User: The target is a bacterial hemoglobin from Aquificaceae: MSPEARLNIIKSIPFLQSYGERLTSRMYEILFEGNPELKSMFESDDSTKLAGALLAFAQNLERLNVLEPALNKMALSHVEAGVKPEHYEKVWDALYKAMTEFGISNEIIEAWKEAYYFLAELLIKKEEKLYTCLATSS

The starting design is an 83-residue minibinder: SDLSKATKKALKKGLKFLKKGKYDDAADVFIDIIDDFSDDLKDKLKKLLLKMPNTKGVQRILLKYVVTQDDDNLEEVKKFFFQ

Predicted starting complex, target first:
């Protein structure tokens, strides 16, 4: 990640501590309004879990290996729910809209876009490995 | 390098579930702790699970094992699912 993006993510920590769950709750509302078919793939506490994940990411930028257990658990859950790579863009669009509603600056939003797709690539790689394993069972 | 006291307790609980054939309960326990395992312990768990019935619970633990590997060492696990 760029040094500018790292600084802007760190600047987000007080906001995430105070408003992170409200942000992710609004994100899921926007996501399900535009994509009602995805509702069955998510659980009621996913907004809380995602808010915690965003905060943990921002707090651990210099030691991302500490996030590996959470990423492994997320990837498994995503495969069990049928999550595919195309769903990640839909989630980003919803998160982007939620951040805009909260008045978050474009500079901060662009930093989180970079972070989001960095994490999404890691998750997609893990999920592809799992799907490959399951596909050979058929 | 040594497992925490809480992780050791959870490992014993998960193994007890496997012995009782409660594979879904075992998976719920192992999913939370397997990332803390050394590569040696992960390998021992994989070898144990490959001898068990091919249930959804056993599959789920093995998939969690797969996702924790840095190397894509999937061949024995794939063969298990194919059965």

Where do they meet?

Advisor: At a largely helical site. Binder helix 4 lies against target L76, L130 and L134, helix 2 reaches target P69 and N72, and helix 5 covers target C133 and T136. Every structure and binding effect described here is computed rather than measured.

User: Round 1 makes two changes to the binder: K64A in helix 4, where lysine rests on target L76, and F81L in helix 5, where phenylalanine meets target C133. Is this predicted to be a better or a worse binder?

Advisor: A better binder, by prediction, so it becomes the parent, the design that further changes build on. L81 still meets target C133, while A64 only grazes target L76, which now contacts binder V67 instead of L63. Smaller side chains may let the helices settle, but neither change can be credited alone.

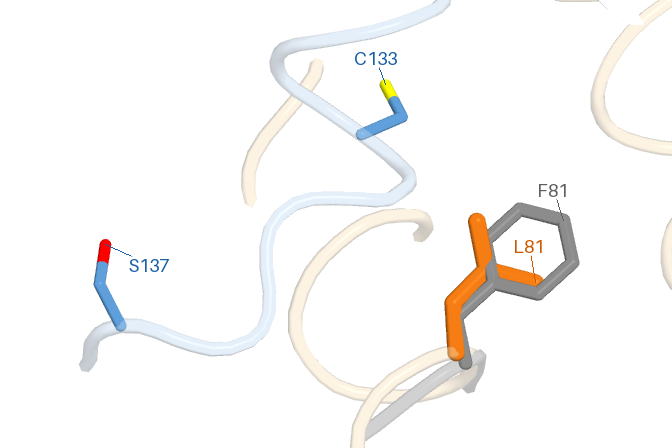
F81L near target C133 and S137, with the old side chain gray, the new one orange and target residues blue. In every panel, a dashed line is a polar contact in that particular model; a bond that most other predictions lack is treated as absent in the text.

User: Round 2 pairs V67L in helix 4 with K78L in helix 5. Valine sits among target N72, L76, K126 and L130, and lysine touches target C133. Is complex formation favored or disfavored?

Advisor: Strongly disfavored in the prediction, so the parent stays. Both leucines keep those partners, but binder V66 loses target L130, and binder L74 loses target K129 and C133. Extra bulk at 67 may wedge the surfaces apart, though K78L could contribute.

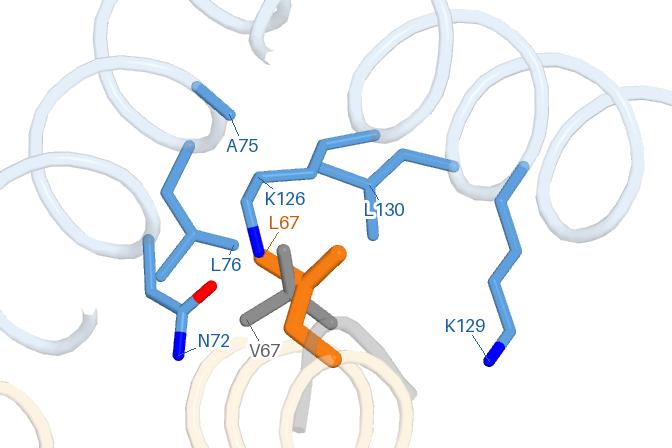
V67L among target N72, L76, K126 and L130.

User: Round 3 tries R60V and T68H in helix 4. Arginine forms a salt bridge with target E80, and threonine skims target N72. Is binding preserved?

Advisor: No, predicted binding is greatly reduced, and both changes are dropped. The complex cannot be modelled reliably, so the new contacts are unknown. Either the missing charge or the bulkier histidine could be responsible.

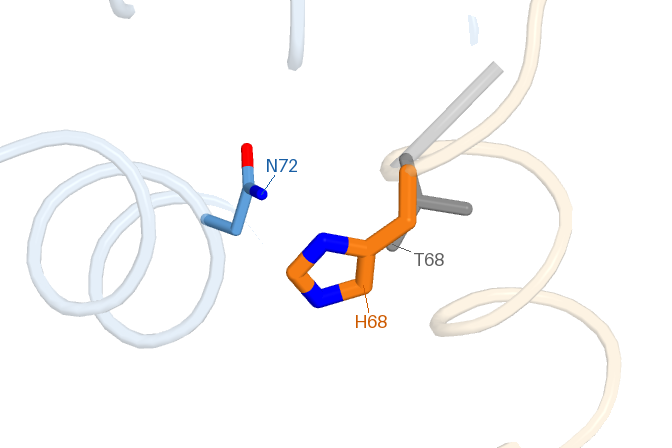
T68H beside target N72.

User: Round 4 is F82A in helix 5, where the ring leans on target T136. True or false: compared with the parent, binding changes very little.

Advisor: False; predicted binding improves greatly, and this is the new parent. Alanine only brushes target T136 and S137. Perhaps a large ring at this edge hinders the fit more than its contact helps.

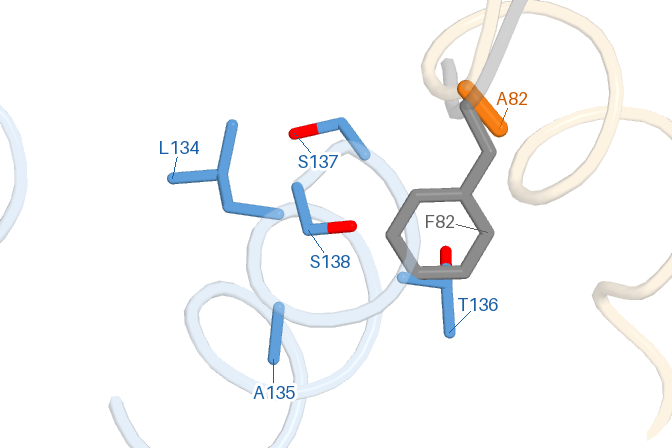
F82A near target T136 and S137.

User: Round 5 is A64Y, replacing the alanine that grazes target L76. Is that bad news for binding?

Advisor: Yes, modelled binding suffers, so alanine stays. Tyrosine reaches target N72, K73 and L76, but binder D35 loses its hydrogen bond to target N72, and binder V67 loses target L76. Despite gains elsewhere, the ring seems to displace more useful interactions.

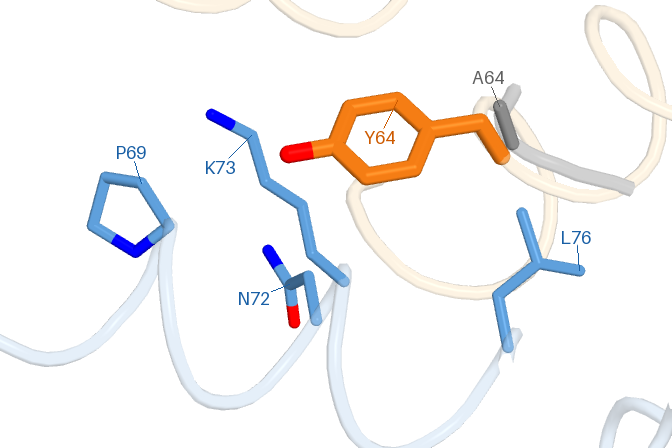
A64Y near target N72, K73 and L76.

User: Round 6 is D35E in helix 2. Aspartate touches target P69 and hydrogen-bonds to target N72. Does the change undermine what the parent does well?

Advisor: No, it is predicted to keep pace, and the parent is retained. Glutamate keeps both interactions, and binder D71 gains a salt bridge to target K129. There appears to be room for a longer acid, but no benefit.

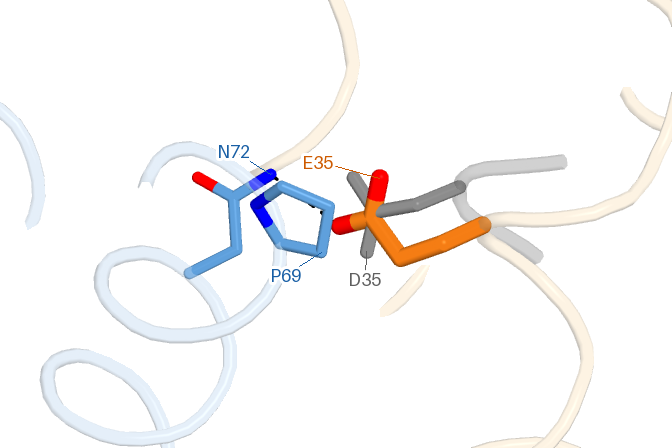
D35E beside target P69 and N72.

User: Round 7 combines I31Q in helix 2 with L81H. Isoleucine lightly touches target K73 and L76, and leucine rests on target C133. A better or a worse binder?

Advisor: A far worse binder in the prediction, so neither change is kept. Q31 only grazes target K73, and H81 scarcely reaches target C133. Both replace hydrophobic side chains with polar ones, which probably weakens packing, though their shares cannot be separated.

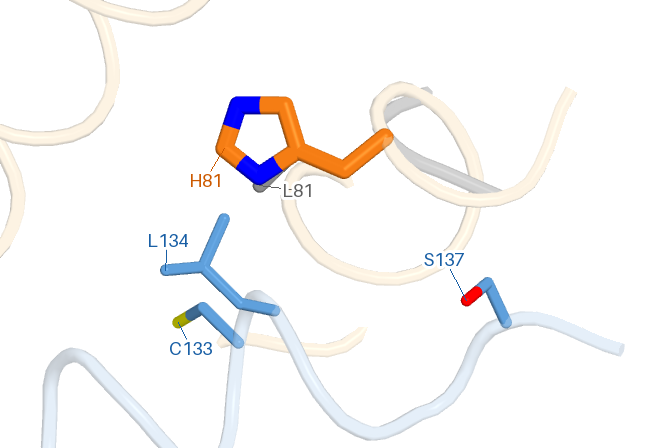
L81H near target C133, L134 and S137.

User: Round 8 is L63M in helix 4, where leucine lies against target L130 and L134. Does it favor or disfavor the complex?

Advisor: Neither; computed formation is about the same, and leucine stays. Methionine holds both partners and adds target C133, while binder R60 regains a bridge to target E80 that the parent lacks. A flexible hydrophobic chain apparently serves about as well here.

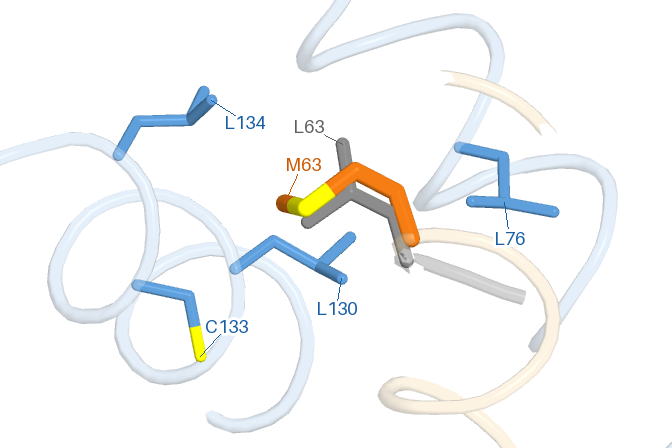
L63M among target L130, C133 and L134.

User: Round 9 is D32L in helix 2, where aspartate just reaches target K73. Is binding preserved in this variant?

Advisor: Yes, predicted binding is essentially preserved, and the parent stands. Leucine's contact with target K73 is just as faint, suggesting that the acid's charge contributes little.

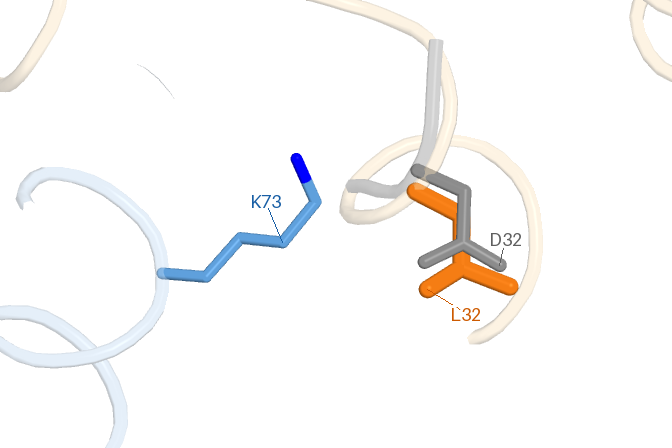
D32L beside target K73.

User: Round 10 is K78F, replacing the lysine against target C133. True or false: this makes very little difference to binding.

Advisor: False; computed binding deteriorates, so lysine stays. Phenylalanine still meets target C133, but binder L74 loses that contact. A rigid ring may fit here less easily than lysine's flexible chain.

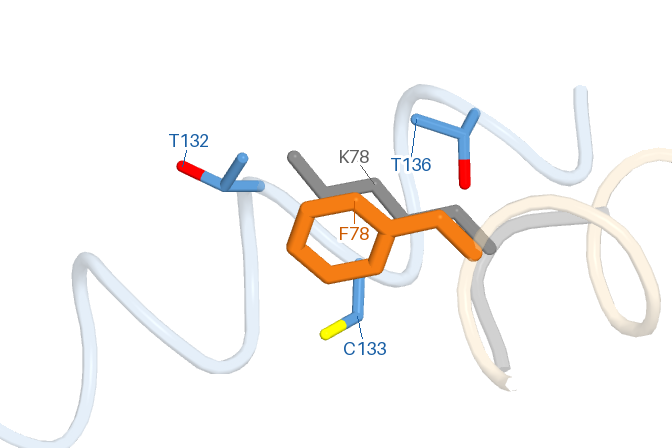
K78F near target T132, C133 and T136.

User: Round 11 joins I31Q with D32Y. Both old residues skim target K73, and isoleucine also skims target L76. Frankly, is this bad news?

Advisor: Yes, binding is expected to suffer, and the pair is set aside. Both new residues lightly touch target K73, and position 31 no longer reaches target L76. Since position 32 tolerates leucine, I31Q is a plausible cause, but it is not tested alone.

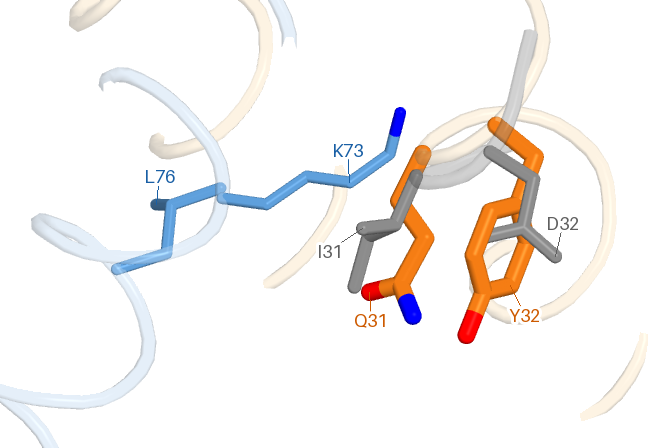
I31Q and D32Y near target K73 and L76.

User: Round 12 brings D35Q and A82L. Aspartate contacts target P69 and N72, while alanine brushes target T136 and S137. Do they undermine the parent's strengths?

Advisor: Yes, they undermine predicted binding and are not carried forward. Q35 keeps the contact with target P69 and the hydrogen bond to N72, and L82 presses on target T136. Renewed bulk at 82 would fit the F82A result, though losing the charge at 35 may also matter.

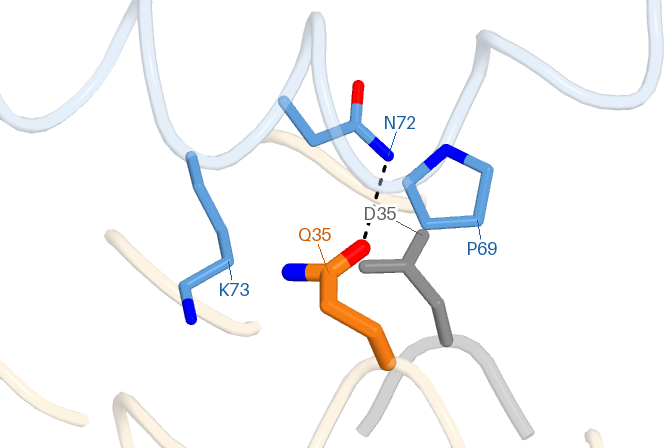
D35Q near target P69, N72 and K73.

User: Round 13 couples D32L with V67M. Aspartate grazes target K73, and valine nestles among target N72, L76, K126 and L130. Would you expect a better or a worse binder?

Advisor: A much worse binder, as modelled, so the parent holds. Both positions keep their partners, but binder V66 loses target L130, as it does in the V67L variant. D32L alone is neutral, which points to methionine, probably too long for this space.

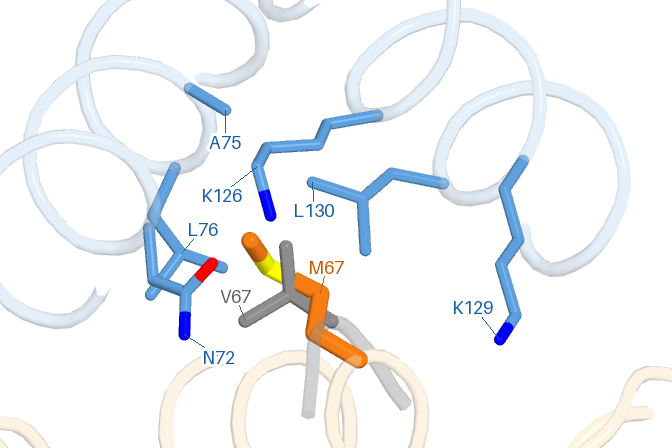
V67M among target N72, L76, K126 and L130.

User: Round 14 makes V66I in helix 4 and L74F in a loop. Both old residues touch target K129 and C133; valine also meets target L130 and has a backbone hydrogen bond to K129. Is association favored or disfavored?

Advisor: Neither; it is predicted to be about the same, and the parent remains. All those interactions persist, so these positions seem to have room for somewhat larger hydrophobic groups.

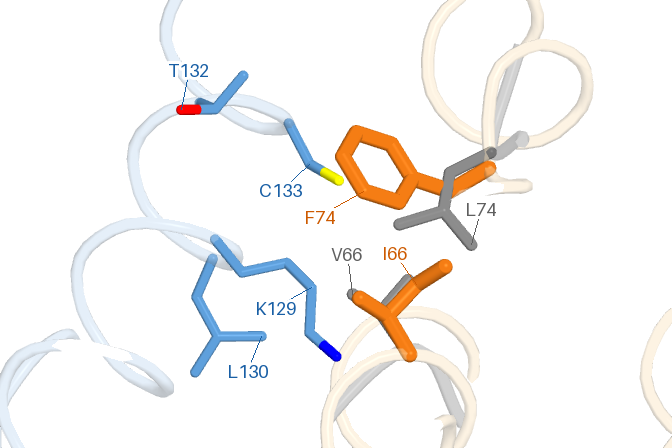
V66I and L74F near target K129, L130 and C133.

User: Round 15 tries D35T and V67D. Aspartate 35 contacts target P69 and N72, and valine's partners include target L76 and L130. Does binding hold up?

Advisor: No, predicted binding falls sharply, and both changes are discarded. No dependable arrangement of the complex emerges, so contacts cannot explain it. Burying a charge beside the target's leucines is likely costly, although D35T may add to the loss.

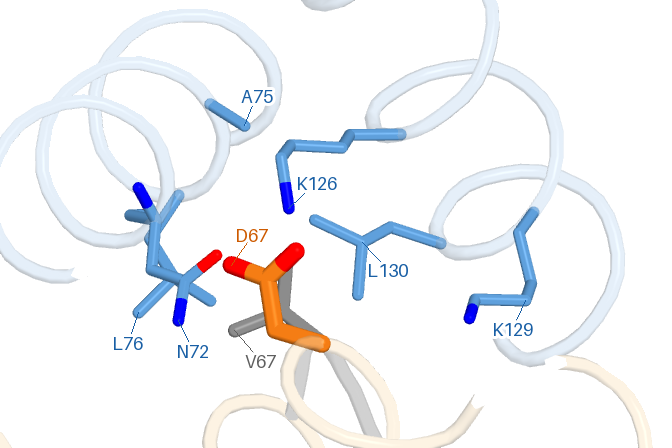
V67D among target N72, L76, K126 and L130.

User: Round 16 is L63Y, replacing the leucine on target L130 and L134. True or false: binding stays close to the parent's.

Advisor: False; modelled binding deteriorates severely, so leucine stays. Tyrosine touches target C133 and L134 but loses L130, and binder L74 loses target C133. Helix 5 gains contacts, evidently without compensating. As methionine is tolerated, the ring's shape or polar hydroxyl probably suits this patch poorly.

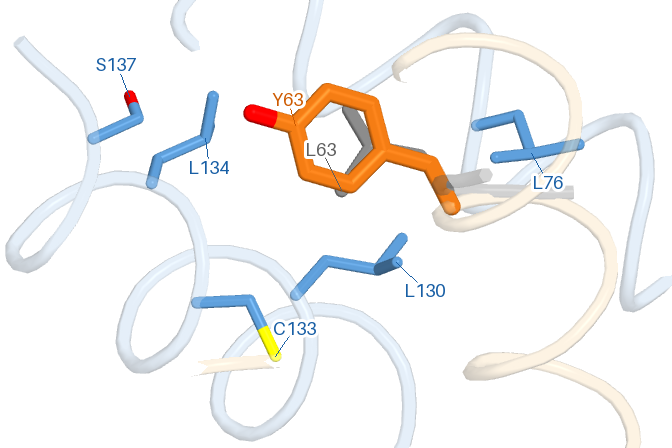
L63Y near target L130, C133 and L134.

User: Round 17 pairs D35T with V67H. Aspartate meets target P69 and hydrogen-bonds to N72; valine sits among target N72, L76, K126 and L130. Is this bad news for binding?

Advisor: Yes, predicted binding suffers badly, and the parent is unchanged. T35 loses the hydrogen bond. H67 bonds to the backbone of target K126 but leaves L76, and binder L74 loses target K129 and C133. Crowding at 67 is plausible, though the changes are not separated.

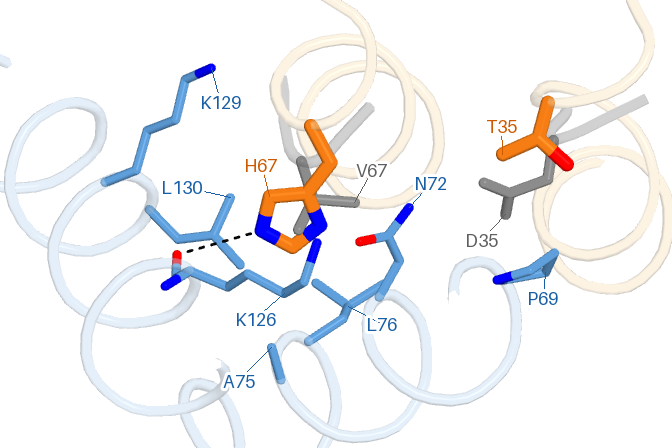
V67H and D35T near target P69, N72, L76 and K126.

User: Round 18 is L74H, at the loop leucine touching target K129 and C133. Does it undermine what the parent does well?

Advisor: No, it builds on it: predicted binding improves, making this the new parent. Histidine keeps target K129 but gives up C133, and binder V66 loses its backbone hydrogen bond to target K129. These contacts do not explain the gain.

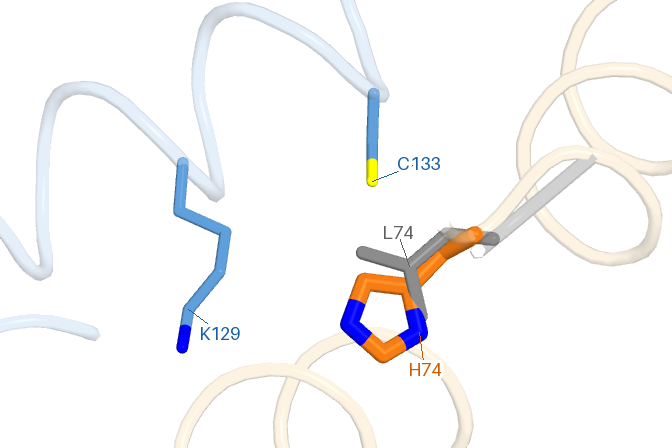
L74H beside target K129 and C133.

User: Round 19 is L81V, where leucine rests on target C133. Does that make a better or a worse binder?

Advisor: Neither; predicted binding stays comparable, and leucine is kept. Valine contacts target L134 instead, apparently trading one hydrophobic contact for another.

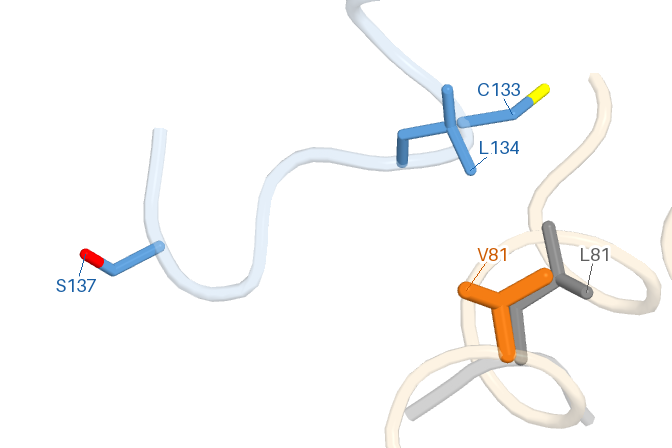
L81V near target C133, L134 and S137.

User: Which design is best overall?

Advisor: The parent from round 18, which carries K64A, L74H, F81L and F82A. It has a confidently modelled interface and is predicted to bind far better than the start. Its sequence is: SDLSKATKKALKKGLKFLKKGKYDDAADVFIDIIDDFSDDLKDKLKKLLLKMPNTKGVQRILLAYVVTQDDDNHEEVKKFLAQ

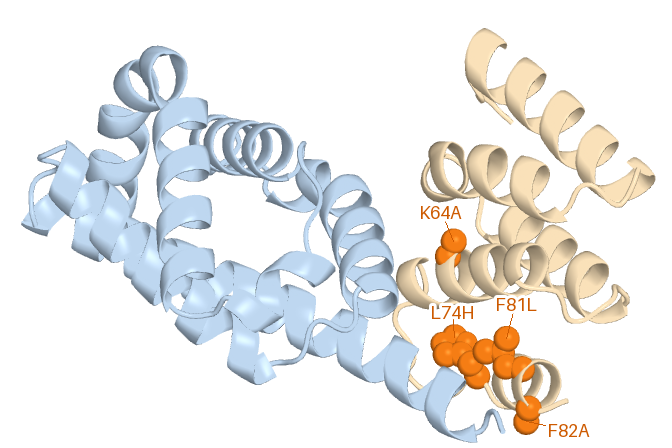
The whole final complex, with the target pale blue, the binder pale orange and side chains that differ from the start as orange spheres.

User: What does this target want from a binder?

Advisor: The predictions favor a closely fitted hydrophobic center on binder helix 4. That means valine at 67, against target L76 and L130, and leucine or methionine at 63, against target L130 and L134. Binder position 66 accepts valine or, alongside L74F, isoleucine.

Around that center, they favor an acid at binder 35 to hydrogen-bond with target N72, lysine at 78 and leucine or valine at 81 near target C133 and L134, and histidine at 74 beside target K129. Alanine is preferred at binder 64 and especially at 82, so more contact is not always better.

They argue against larger or charged residues at binder 67 and against the aromatic rings tried at 63, 64, 78 and 82. Polar replacements at 31 and 81, and R60V with T68H, also look unfavorable, although that evidence, like the evidence at 67, comes from paired changes.